The target is the nucleotide-diphospho-sugar transferase domain-containing protein from Strongylus vulgaris.

Target sequence: MSSESFKATVNSLPPNEEAFVLILNSHALNMTLNWLCNTEGLEGVHNKSLVVTLDKKAADILRELWPNVRQLNWLVPALEQPFNYGDGPYQLFYLFRANLARSLLASGRSFWMIQQVQFR

Starting antibody Fv, numbered sequentially along each chain: VH: QVQLQQPGAELVRPGASVKLSCKASGYTLTGYQVNWFKQRPDQGLEWIGRINLSTGSTHYNQKFKDKAILTVDRSSSTAYMQLSSLTSEDSAVYYCTRNESPSSNGPRKDYWGQGTSVTVSS VL: DVVMTQTPLSLPVSLGDQASISCRSSQTNDDELLDLLRHWYLQKPGQSPKLLIYKLSERASGVPDRFSGSGSGTDFTLKISRVEAEDLGVYFCSQLHDGNRTFGGGTKLEIK

Predicted complex (target, then binder):
């Protein structure tokens, strides 16, 4: 994912508001779809939300179902498959999450991480 | 009532460029994505790419990445597609589209422009 | 990339007939989630394409209930229970894959 694309997307979020950040692959997609459905009626929540998709299928489905919710496509092939609590891909996920948080803070963005985890 | 305004026709010479516009009218600006499609008389529909009106972010069909450049004028919320190095294979009708959010009330509705007929002729 | 194979290419009917149009996606690793990305469009003569069926089986706004969509695996079907004159035109199936909406070659529904 390019630094220019990341910056353009993050800077499009409402200024001076904390963002809601959701990270998911297609195997955790149902939880994110439920979250988006349940928060649809809450004023301003979707407008300050950012979904970070780890695989192409999740990206396609969110683009189709929620085209107005901002999306970063950050493909990580090792995280495309389901993973278990404590396994190698699980550890890679938390490293990715930490790196994403660092990038958001470096851009001056305050945010809440909304946990979207599906265990096997 | 949302309408997507496209010029009706463009006649251009081979090797030239053309810039096509797509402007929403009405009072809904709920979609941030504009998609572009090509249709030739003897072929179906082909997706060219999309642009986010708010961020300017683009995604292209790899077939068109050296042919089309998508841009946005943020002050007017108008999307543009520039086609370069035109040949007879670029003669087609070009559509822009915007979607309403599927999360709104009722069944999904897509908005299609009427299309711009581009003719590349010597 | 994904190839959408649509059959038949031409479908002559009498008014009141049933009509059925088939589409097959070349996508590997198919699953039920991909149904959400599979749509049908109708282009009437002289008009822009319009969304007819989305998410495999949901009718778009203003689409009468004589239109239905269904599918299994990579194959999906559009049915018209009783064809009317306003249904004539070219039907396209489609699927979104890797950001690209790929269309079938089209089926022309026409009076025989």

Every structure and binding outcome described here is a computational prediction rather than a measurement.

## Mutant 1

VL L34E with VL L96H is predicted to be neutral, and the starting design remains the running best. In CDR-L1, VL E34 replaces packing against target K57 with a salt bridge. In CDR-L3, VL H96 trades packing on target D60 for packing and a hydrogen bond with target E64. These polar gains may be offset by the loss of two other contacts, VL R101 with target E64 and VH P102 with target L65.

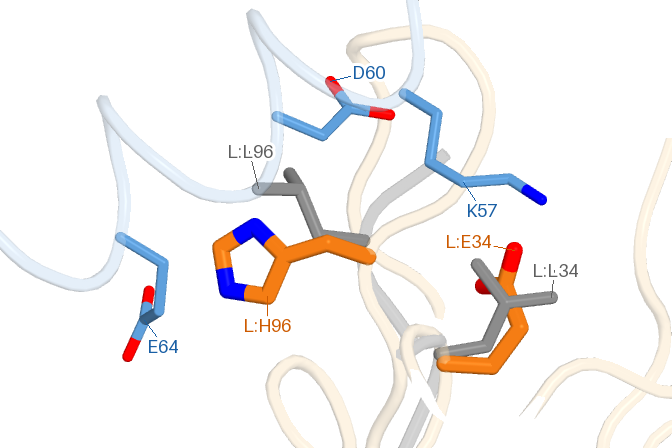
VL L34E and L96H beside target K57, D60 and E64, with old side chains in gray, new ones in orange and target residues in blue. Each close-up shows one of several predicted models, with close polar atoms joined by dashes; the text follows the consensus of the predictions, so the two can differ.

## Mutant 2

VH Y32N with VL H97F leaves predicted binding essentially unchanged and is not kept. The smaller asparagine in CDR-H1 stops packing against target N68 but retains the backbone hydrogen bond, which needs no particular side chain. VL residue 97 only grazes target D60 in either form.

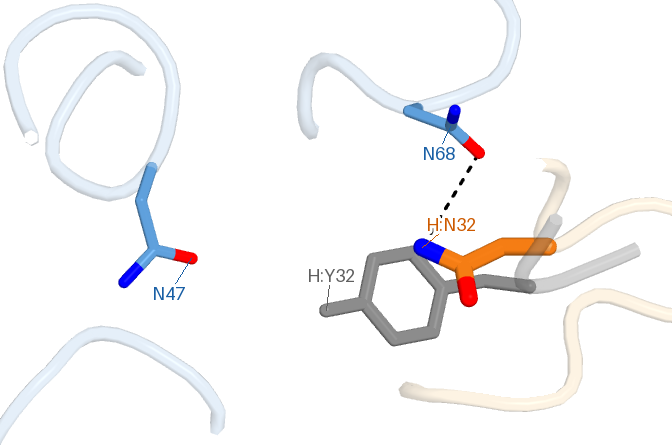
VH Y32N with target N47 and N68.

## Mutant 3

Together, VH S54I, S101P and P102A are predicted to improve binding, and this mutant becomes the running best. In CDR-H3, VH P101 rests against target loop residue N68, which serine hardly reached, while VH A102 largely withdraws from target L65. VH I54 in CDR-H2 has only marginal contact. A rigid proline may fit the target loop well in its new position, but the three contributions cannot be separated.

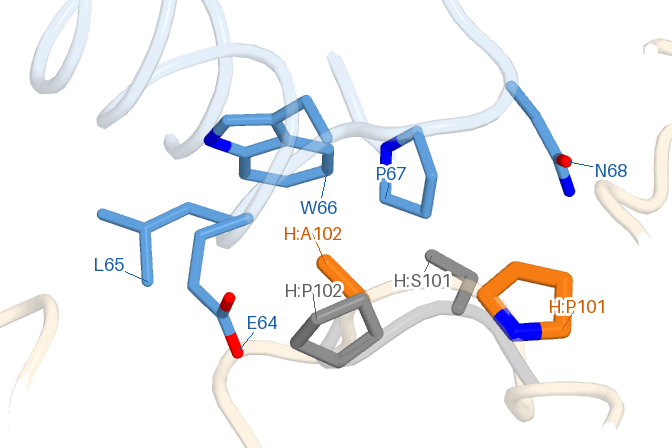
VH S101P and P102A with target E64 through N68.

## Mutant 4

The VH G31H and A102L mutant comes out level with the running best in the prediction and is set aside. VH L102 packs against target E64 and L65 and forms a hydrogen bond between its backbone and that of L65, whereas VH H31 finds no stable partner. The salt bridge from VH R108 to target E64 disappears, possibly cancelling the benefit of the added packing.

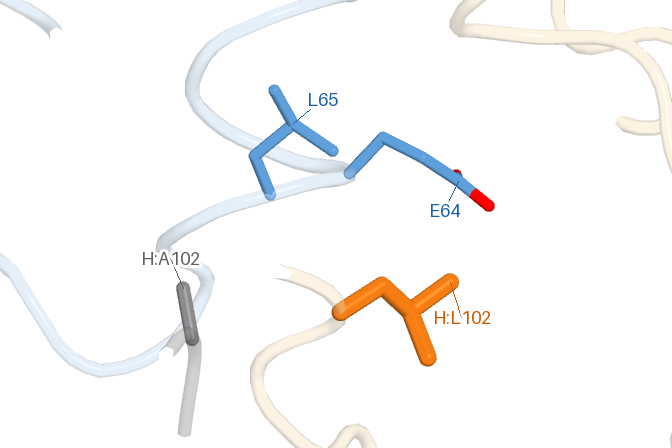
VH A102L with target E64 and L65, the old binder superimposed on the new pose.

## Mutant 5

VH G106R alone yields a predicted gain and is carried forward. Neither glycine nor arginine at this CDR-H3 position holds a persistent contact with the target, so direct interactions do not explain the result. VH Q33 newly packs against target R63, which could reflect an indirect effect of replacing a flexible glycine.

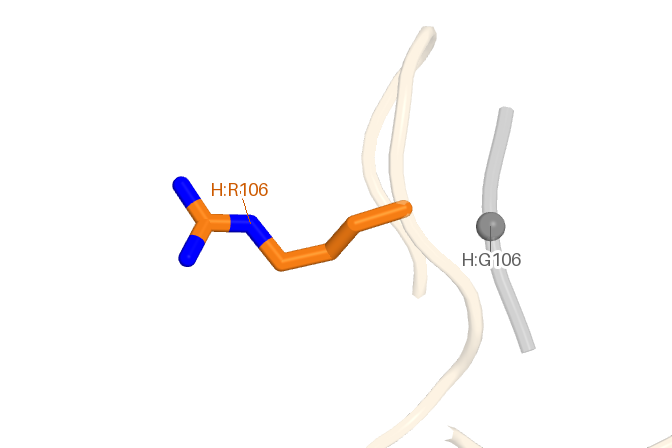
VH G106R, with no target residue near enough to be shown.

## Mutant 6

Combining VH T30H with VL L33M and R101E is predicted to impair binding, so the running best stands. VL L33 lies against target L29, K57 and I61, of which methionine keeps only I61. The charge reversal at VL 101 removes a salt bridge to target E64 and adds an acid to a loop facing an acidic surface. These losses plausibly outweigh the new backbone hydrogen bond between VH H30 and target N68.

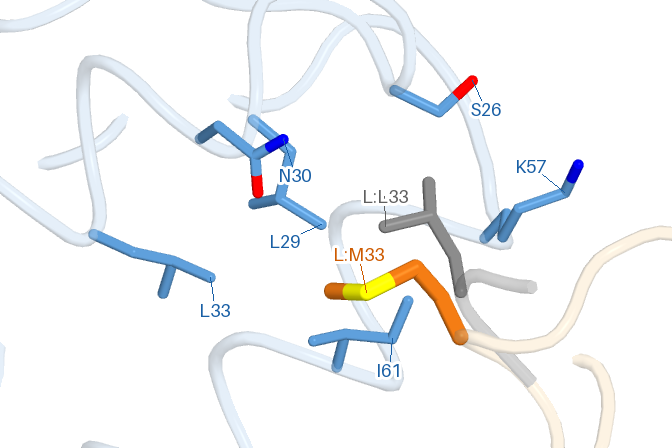
VL L33M with nearby target residues, including L29, K57 and I61.

## Mutant 7

With VL D31N, L36V and L37Q, all in CDR-L1, the design comes out far behind in the prediction and is discarded. Its placement on the target is too uncertain to assign new contacts. In the running best, VL D31 pairs with target K57, while the two leucines cover target D60, I61, E64 and L65. Removing the charge, shortening one leucine and making the other polar probably undermines the fit to this helix.

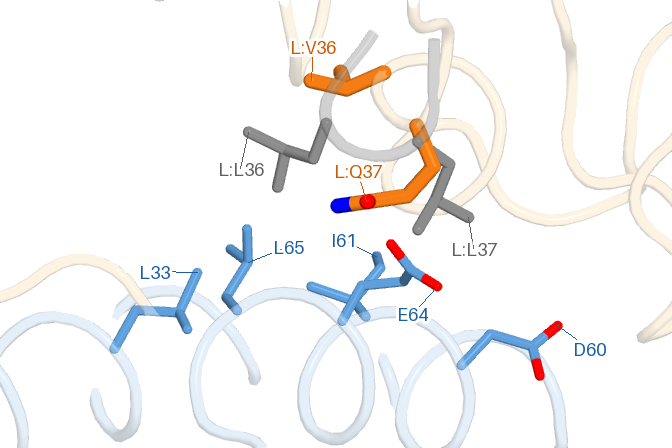
VL L36V and L37Q, superimposed on the earlier design's pose, with target L33, D60, I61, E64 and L65.

## Mutant 8

VH S57Y with VL D31N is predicted to be deleterious, and neither mutation is retained. The tyrosine gains packing against target S5, but the uncharged asparagine gives up both the salt bridge and the packing with target K57. Nearby, VL L33 loses target K57 and VL L36 loses target I61. This suggests that the aspartate helps seat CDR-L1, although it is not tested alone.

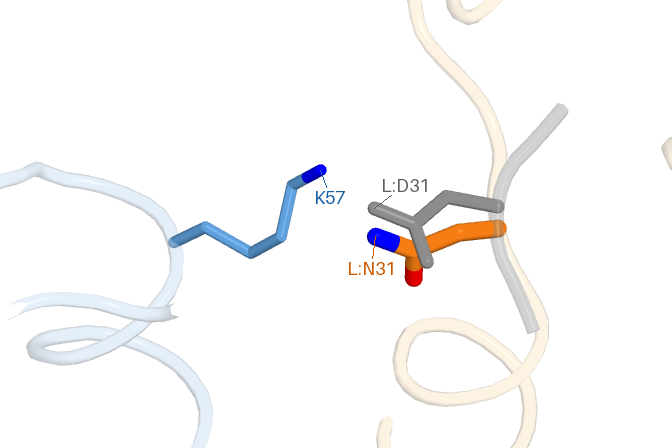
VL D31N with target K57.

## Mutant 9

The VL L37F and K55L mutant is inferior by the computed score and is dropped. VL F37 keeps target I61 and E64 but contacts L65 in place of D60, while VL L55 in CDR-L2 loses most of lysine's contact with target L65. The salt bridge from VH R108 to target E64 also breaks. The bulkier ring may disturb packing along the helix, and new contacts between VH H59 and target R63 apparently do not compensate.

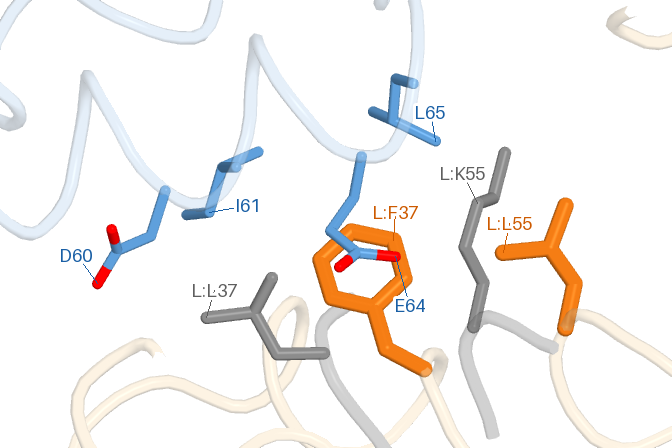
VL L37F and K55L with target D60, I61, E64 and L65.

## Mutant 10

Pairing VH I54P with VL L37F produces a large predicted loss, leaving the running best unchanged. VH I54 by now packs against target A8 and S12, whereas proline scarcely reaches the target and may distort CDR-H2. VL F37 keeps the same partners as leucine, though VL L33 again loses target K57. The lost isoleucine packing is a plausible cause, but the phenylalanine may share the cost.

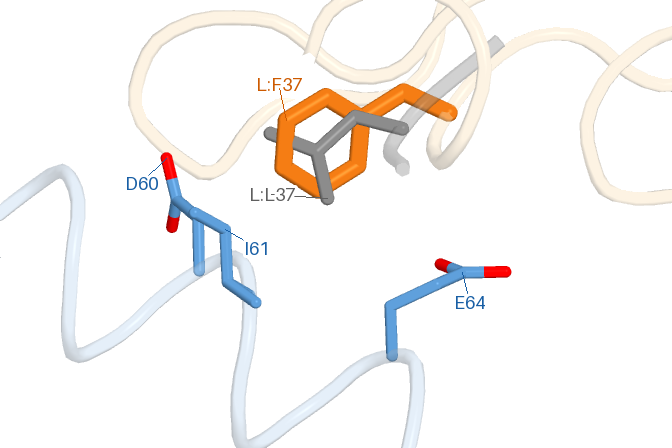
VL L37F with target D60, I61 and E64.

## Mutant 11

On its own, VH R108S is predicted to impair binding, and the arginine stays. It forms a salt bridge with target E64 and a hydrogen bond to that residue's backbone, and the short, neutral serine makes neither. This isolated mutation supports the inference that a long, positively charged side chain suits this CDR-H3 position.

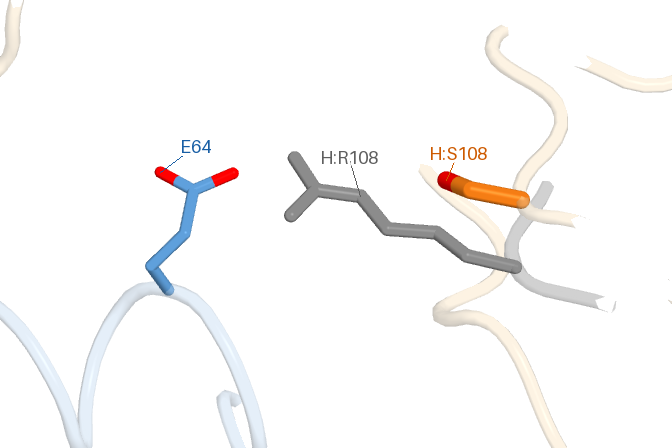
VH R108S with target E64.

## Mutant 12

VH G31S with VH Q33R comes out ahead in the prediction, and both enter the running best. VH S31 packs against target P67, which glycine only brushed. VH R33 maintains the packing on target R63 despite bringing two positive charges together. The added loop contact may help, and arginines can stack against one another, but neither explanation is tested separately.

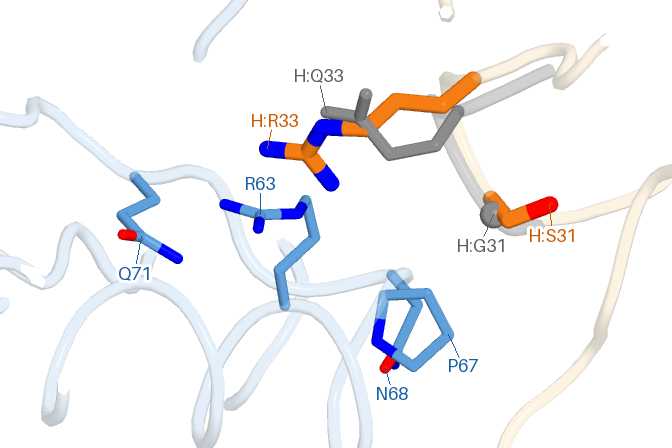
VH G31S and Q33R with target R63, P67, N68 and Q71.

## Mutant 13

VH Y32N with VH R108L is predicted to be strongly deleterious and is not adopted. Leucine loses both of arginine's polar links to target E64. VH N32 exchanges tyrosine's packing on target R70 for a backbone hydrogen bond to target N68, and CDR-H2 loses contacts with target A8, S12 and R63. VH Y32N was tolerated in mutant 2, which points toward the loss of arginine, though the tyrosine now has a different partner and may matter more.

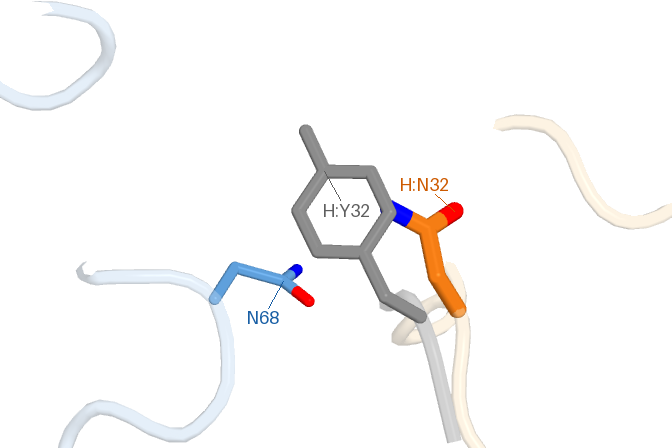
VH Y32N with target N68, the old binder superimposed on the new pose.

## Mutant 14

The combination of VH S57D and VL L96T is predicted to be beneficial and becomes the running best. VH D57 hydrogen bonds to target S5, where serine made only a glancing contact, and VL T96 preserves packing against target D60. Elsewhere, VH I54 regains target A8, and VL D98 no longer holds its negative charge close to target D60. Both the new hydrogen bond and reduced repulsion could contribute.

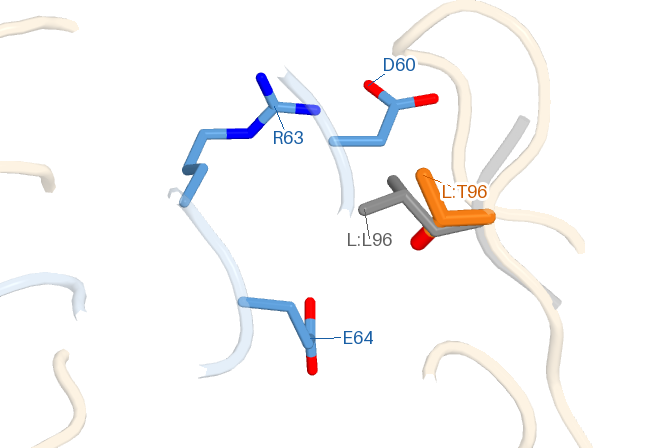
VL L96T with target D60, R63 and E64.

## Final design and target preferences

Mutant 14 is the overall best and is predicted to bind far better than the starting design, with a confidently modelled interface. It carries VH G31S, Q33R, S54I, S57D, S101P, P102A and G106R, together with VL L96T.

Final sequence: VH: QVQLQQPGAELVRPGASVKLSCKASGYTLTSYRVNWFKQRPDQGLEWIGRINLITGDTHYNQKFKDKAILTVDRSSSTAYMQLSSLTSEDSAVYYCTRNEPASSNRPRKDYWGQGTSVTVSS VL: DVVMTQTPLSLPVSLGDQASISCRSSQTNDDELLDLLRHWYLQKPGQSPKLLIYKLSERASGVPDRFSGSGSGTDFTLKISRVEAEDLGVYFCSQTHDGNRTFGGGTKLEIK

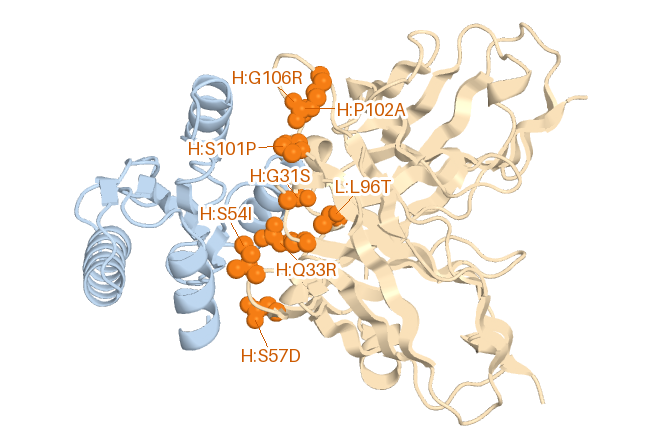
The whole final complex, with the target in pale blue, the binder in pale orange and side chains that differ from the start as orange spheres.

The predictions favor aliphatic packing flanked by complementary charges along the target helix from K56 to L65. Leucines at VL 33, 36 and 37 supply the packing, and an aspartate at VL 31 pairs with target K57. Target E64 takes a hydrogen bond from VL H39 and a salt bridge from VH R108, the contact residue best supported by a single mutation.

Around the target loop from W66 to R70, the favored design places serine at VH 31, tyrosine at VH 32 and proline at VH 101. Against the helix bearing target S5, A8 and S12, it uses a branched hydrophobic residue at VH 54 and a hydrogen bond acceptor at VH 57. These preferences come from combined mutations and are less certain individually. Arginine at VH 106 is favored on its own, despite lacking a stable contact.

The predictions argue against removing the charge at VH 108 and, more tentatively, against neutralizing VL D31, reversing the charge at VL 101, placing proline at VH 54 or making VL 37 aromatic or polar. Added contacts bring no reliable predicted gain when they displace existing ones.